Refining a nanobody against an ASCH domain-containing protein

The target was an ASCH domain-containing protein: MRVLAVKPKYAHNIIDGKKTIEVRSRETRIRERIAIYATSPEQKIIGTVEIVASSRCNDDIEYEIYKNEHLAPSEYYKEGKTCFWHLRRHLKFETPISYKPPKGAVVWSNFELPEGE

The starting nanobody, numbered sequentially along its chain: QVQLVESGGGLVQAGGSLTLSCVASGRTDNILAIGWFRQAPGKEREFVAAIFFIDNSTNYADSVKGRFTISRDDAKNTVYLQMNSLKPEETAVYYCAALELRYIGGRKEAKSYWGQGTQVTVSS

All structures and binding effects described here were predicted by computer, not measured in a laboratory.

The first candidate swapped the nanobody's Phe52 to Val in CDR2 and Leu99 to Met in CDR3. It was predicted to bind worse than the start, which remained the running best. Phe52 had rested against the target's Ile65 and Tyr66, whereas the smaller valine only grazed Ile65. Met99 kept leucine's contacts with target Glu62 and Ile65 and added Ile61, but nanobody Arg107 lost its salt bridge to target Glu27.

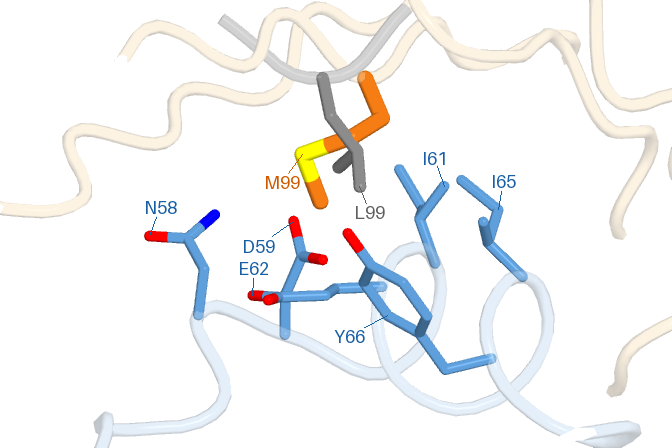
Leu99 to Met near target Ile61, Glu62 and Ile65, with the old side chain gray, the new one orange and target residues blue. Dashes in these pictures mark polar contacts in a single prediction; the text goes by what most predictions agree on, which may be fewer bonds.

The next candidate paired Leu99 to Met with Ala110 to Arg, also in CDR3. Predicted binding was stronger, and this became the running best. Ala110 had offered only a backbone hydrogen bond to target Asn58. Arginine kept it, hydrogen-bonded to the backbone of target Arg56 and formed a salt bridge with Glu62, while Met99 lay against Glu62 alone. A long, positive side chain plausibly suited this acidic patch, though neither swap was tested by itself.

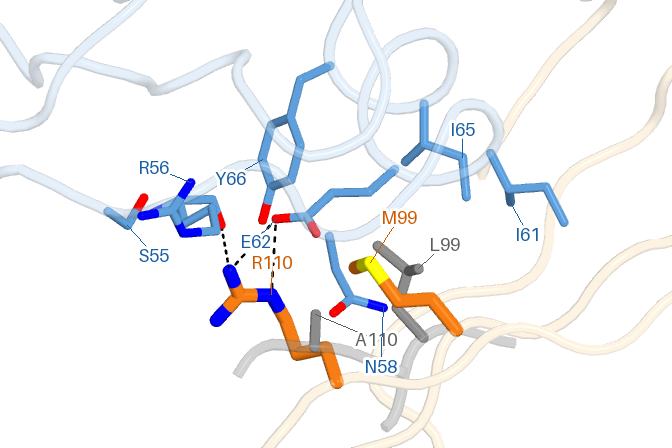
Ala110 to Arg and Leu99 to Met, with target Arg56, Asn58, Glu62 and Ile65.

Phe53 to Leu, Lys108 to Thr and Arg110 to Ser came next, and predicted binding was far weaker. No reliable binding arrangement emerged. Neither Phe53 nor Lys108 had made steady contact, so suspicion fell on serine's inability to replace the salt bridge to target Glu62.

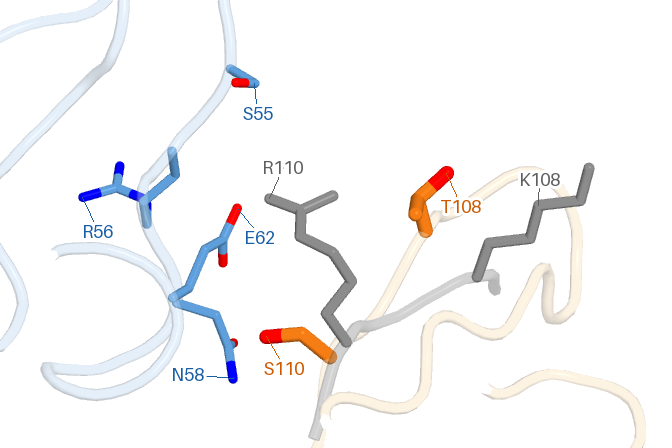
Arg110 to Ser and Lys108 to Thr, overlaid on the earlier pose near target Asn58 and Glu62.

With Asn59 to Met in CDR2 and Arg110 to Ile, the nanobody was predicted to bind much worse and could not be placed with confidence. Asn59 had hydrogen-bonded to the target's Ile65 backbone and Glu69. Both swaps put hydrophobic side chains where polar ones had found partners, a likely cost.

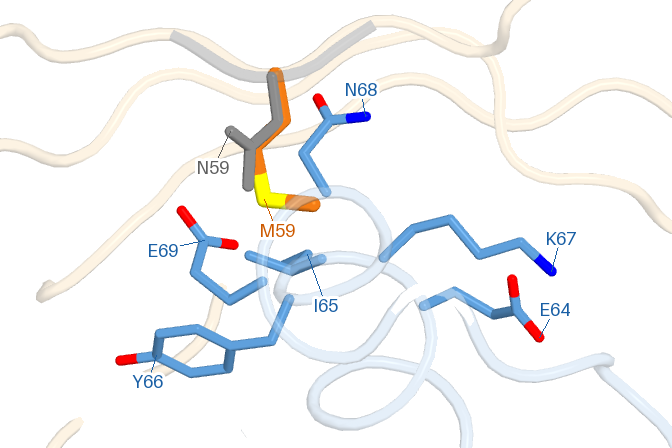
Asn59 to Met, overlaid on the earlier pose near target Ile65, Asn68 and Glu69.

Leu32 to Lys in CDR1, together with Phe52 to Val, gave far weaker predicted binding and no dependable pose. Leu32 had lacked a steady partner, while Phe52 had covered target Ile65 and Tyr66. Either the new charge or the missing ring could have mattered.

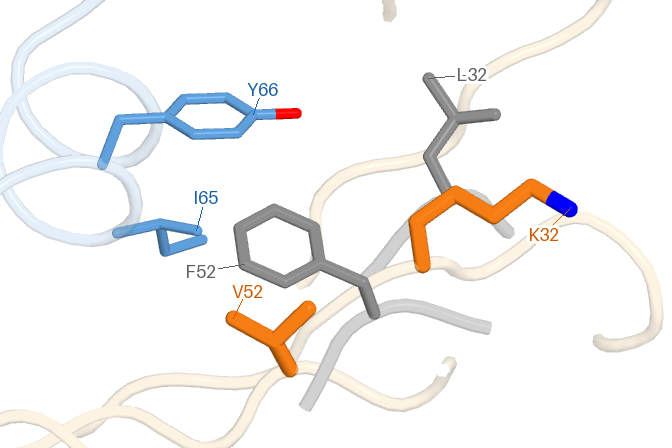
Phe52 to Val and Leu32 to Lys beside target Ile65 and Tyr66.

Another candidate combined Phe52 to Val with Leu101 to Lys in CDR3. It too was predicted to bind much worse, with its placement uncertain. Leu101 had not steadily touched the target, so the contacts could not explain what lysine contributed.

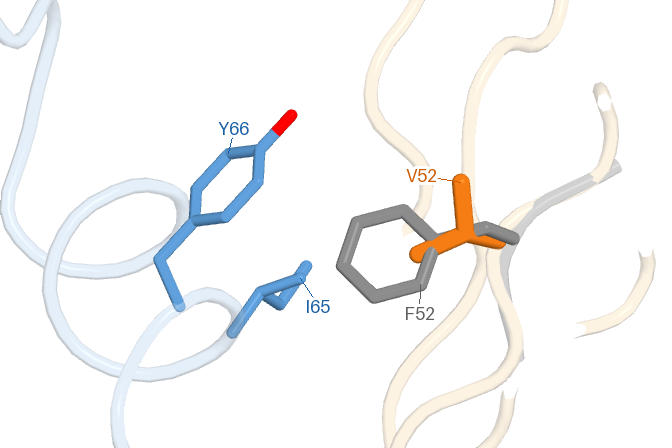
Phe52 to Val, overlaid on the earlier pose beside target Ile65 and Tyr66.

For Gly35 to Asp in CDR1 and Asn59 to Tyr, predicted binding was far weaker, without a trustworthy pose. Gly35 had sat just within reach of target Ile65, so aspartate may have pushed a charge against a hydrophobic surface. Tyrosine was also a bulky replacement for asparagine's compact amide.

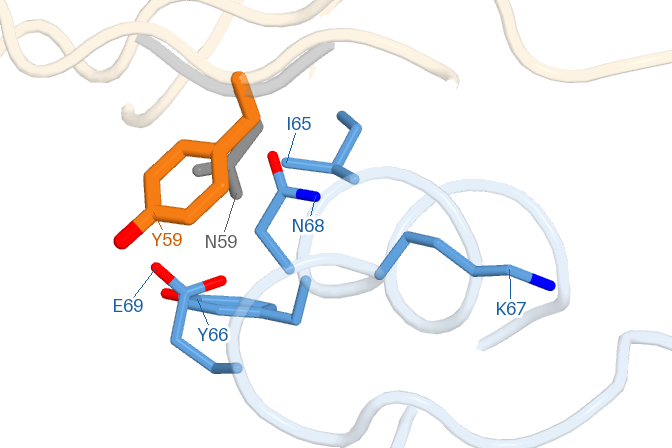
Asn59 to Tyr, overlaid on the earlier pose near target Ile65, Asn68 and Glu69.

Gly35 to Asp returned alongside Arg110 to Lys and Ser112 to Arg in CDR3. This candidate was predicted to bind much worse and found no convincing position. Lysine preserved the charge but lacked arginine's broad hydrogen-bonding head. Ser112 had hydrogen-bonded to target Asp59 and nestled against Ile61, where arginine may have been too large.

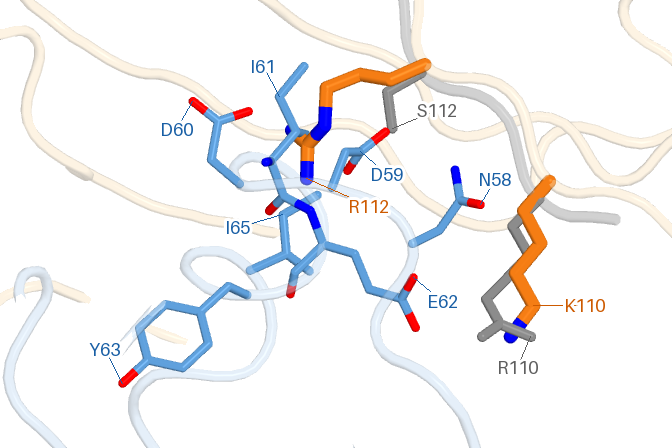
Arg110 to Lys and Ser112 to Arg, overlaid on the earlier pose near target Asp59, Ile61 and Glu62.

Swapping Asn59 to Met and Arg110 to His made predicted binding far weaker. The complex was again too uncertain to read. Histidine, shorter and usually uncharged, was probably a poor partner for target Glu62, and methionine could not reproduce Asn59's side-chain hydrogen bonds.

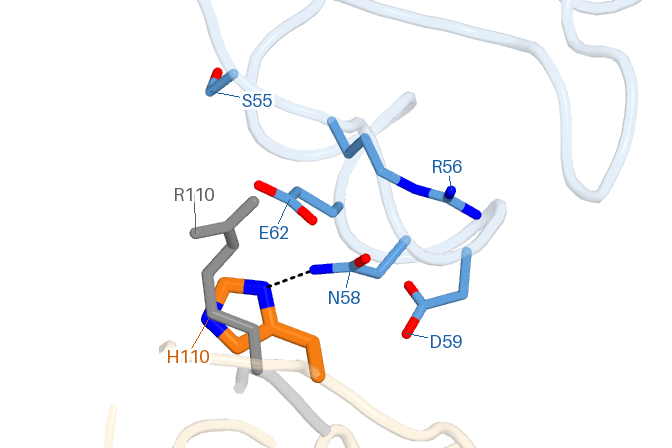
Arg110 to His near target Arg56, Asn58 and Glu62.

The following candidate carried Ala33 to Gly in CDR1, Phe52 to Val, and Tyr103 to Asn in CDR3. It was predicted to bind far better and became the running best, carrying all three swaps forward. Gly33 and Val52 only brushed target Ile65, where their predecessors had packed against it, and position 103 made no steady contact before or after.

The pose, however, shifted. Nanobody framework residues Phe37 and Arg45 engaged target Asp60, the latter through a salt bridge also seen at the start. In CDR2, Ser57 and Asn59 now hydrogen-bonded to target Asn68, while the nanobody's Phe47 and Ala50 let go of Ile65. Smaller side chains may have let the target's helix settle differently. Since Val52 had also appeared in candidates that fared worse, any benefit from it apparently depended on its companions.

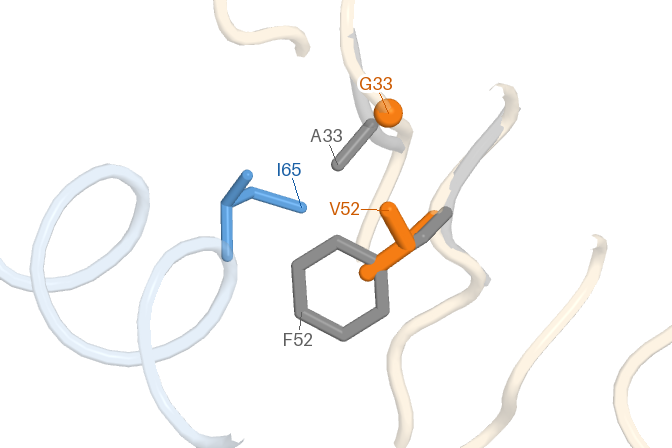
Phe52 to Val and Ala33 to Gly beside target Ile65, with the old nanobody overlaid on the new pose.

Gly33 to Ser, Gly35 to Tyr and Asn59 to Trp were then tried, and predicted binding was much weaker than for the new running best. Tyr35 pressed against target Ile61 and Ile65, but Ser33 and Trp59 found no steady partners. The pose moved, and both Asn59's hydrogen bond to target Asn68 and Arg45's salt bridge to target Asp60 disappeared. The added bulk may have displaced the helix.

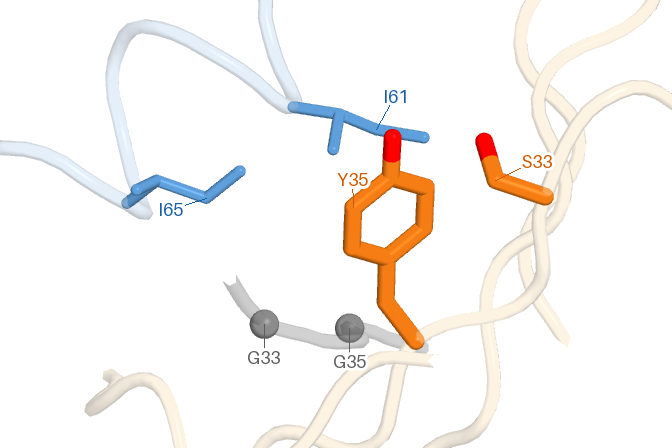
Gly35 to Tyr and Gly33 to Ser beside target Ile61 and Ile65.

A candidate with Leu32 to His and Val52 to Phe was predicted to bind far worse. Light touches became fuller contacts, His32 with target Tyr66 and Phe52 with Ile65. Yet the nanobody's Asn59 lost its hydrogen bond to target Asn68, and its Trp114 left target Asp60. Filling space in one spot seemed to loosen the fit elsewhere.

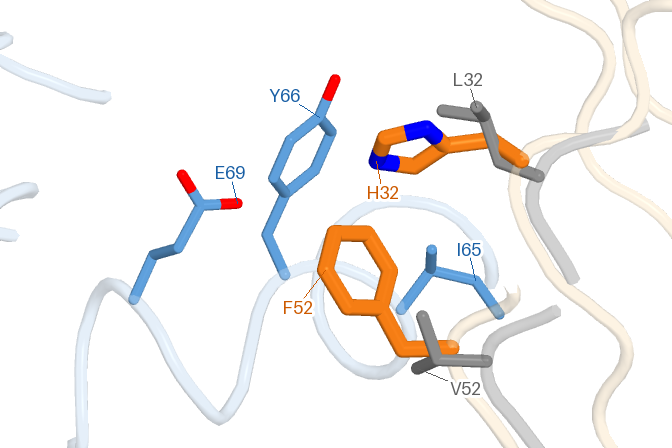
Val52 to Phe and Leu32 to His near target Ile65 and Tyr66.

Predicted binding was also far weaker with Ala97 to Met and Ser112 to Asn, both in CDR3. No credible pose was found. Ala97 had already sat against target Ile61, and Ser112 had hydrogen-bonded to target Asp59, so larger residues may simply not have fitted.

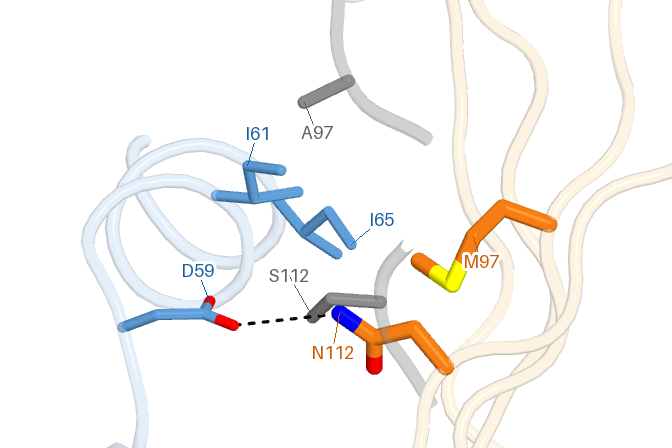
Ser112 to Asn and Ala97 to Met near target Asp59 and Ile61.

Gly35 to Met with Arg110 to Asp gave a candidate predicted to bind much worse, its position unresolved. Aspartate would be expected to repel target Glu62, arginine's former partner, and methionine may have crowded target Ile61.

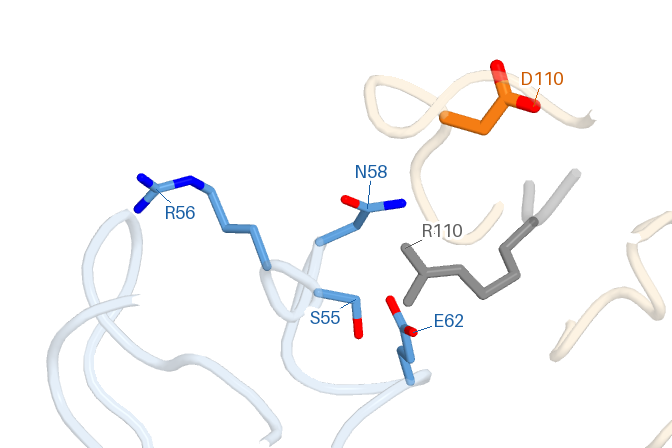
Arg110 to Asp, overlaid on the earlier pose near target Asn58 and Glu62.

When Val52 to Phe, Leu101 to Val and Arg110 to Ser were combined, predicted binding was far weaker. Phe52 leaned on target Ile65, and Val101, like leucine, only skimmed target Tyr66. Ser110 still hydrogen-bonded to target Glu62, but that was probably a poor exchange for a salt bridge.

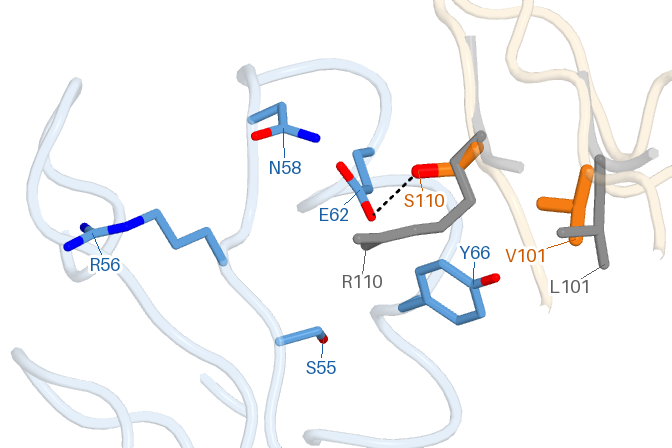
Arg110 to Ser and Leu101 to Val near target Glu62 and Tyr66.

Ile51 to Trp and Val52 to Met in CDR2, plus Ala98 to Phe in CDR3, produced a nanobody predicted to bind far worse. Met52 made fuller contact with target Ile65, but Trp51 lost isoleucine's faint touch there, and Phe98 grazed target Ile61 just as alanine had. Target Asn68 gained a hydrogen bond from nanobody Asp55 and lost the one from Asn59. The extra bulk apparently bought little.

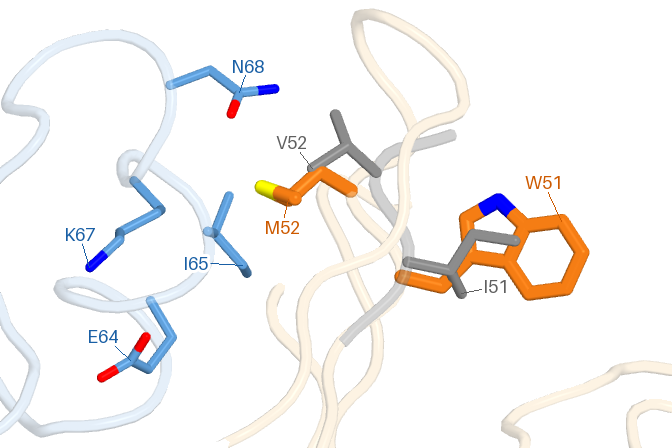
Val52 to Met and Ile51 to Trp near target Ile65 and Asn68.

The overall best combined Ala33 to Gly, Phe52 to Val, Leu99 to Met, Tyr103 to Asn and Ala110 to Arg. It was predicted to bind far better than the start, with a confidently modelled interface.

Its sequence was: QVQLVESGGGLVQAGGSLTLSCVASGRTDNILGIGWFRQAPGKEREFVAAIVFIDNSTNYADSVKGRFTISRDDAKNTVYLQMNSLKPEETAVYYCAAMELRNIGGRKERKSYWGQGTQVTVSS

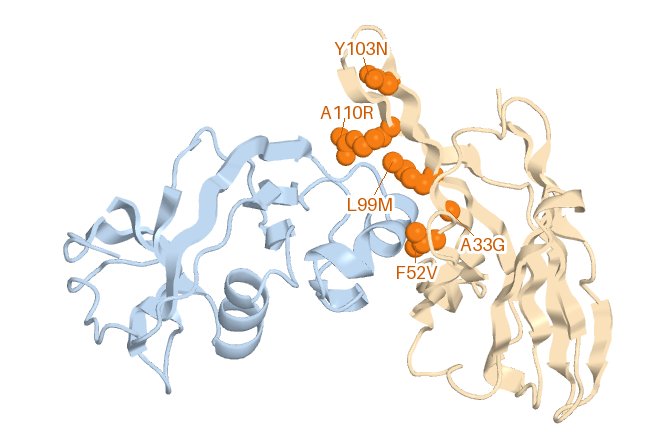
The whole final complex, with the target pale blue, the nanobody pale orange and side chains differing from the start as orange spheres.

The predictions favored a nanobody that gripped the target's helix from Asp60 to Asn68 and the loop just before it. Hydrophobic side chains carried the middle, with nanobody Phe37, Ala97 and Trp114 around target Ile61, Phe47 against Glu64 and Met99 against Glu62 and Ile65. The target's acidic Asp60 and Glu62 were met by long, positive side chains, Arg45 and Arg110. Small polar residues supplied hydrogen bonds, Ser112 to target Asp59, and Ser57 and Asn59 to target Asn68.

In this pose, the predictions favored keeping nanobody positions 33, 35, 52 and 97 small. They argued against replacing Arg110 or Asn59, enlarging Ser112, or adding bulk near the target's Ile61 and Ile65 merely to gain contact. Because swaps always came in groups, these preferences remained inferences about combinations.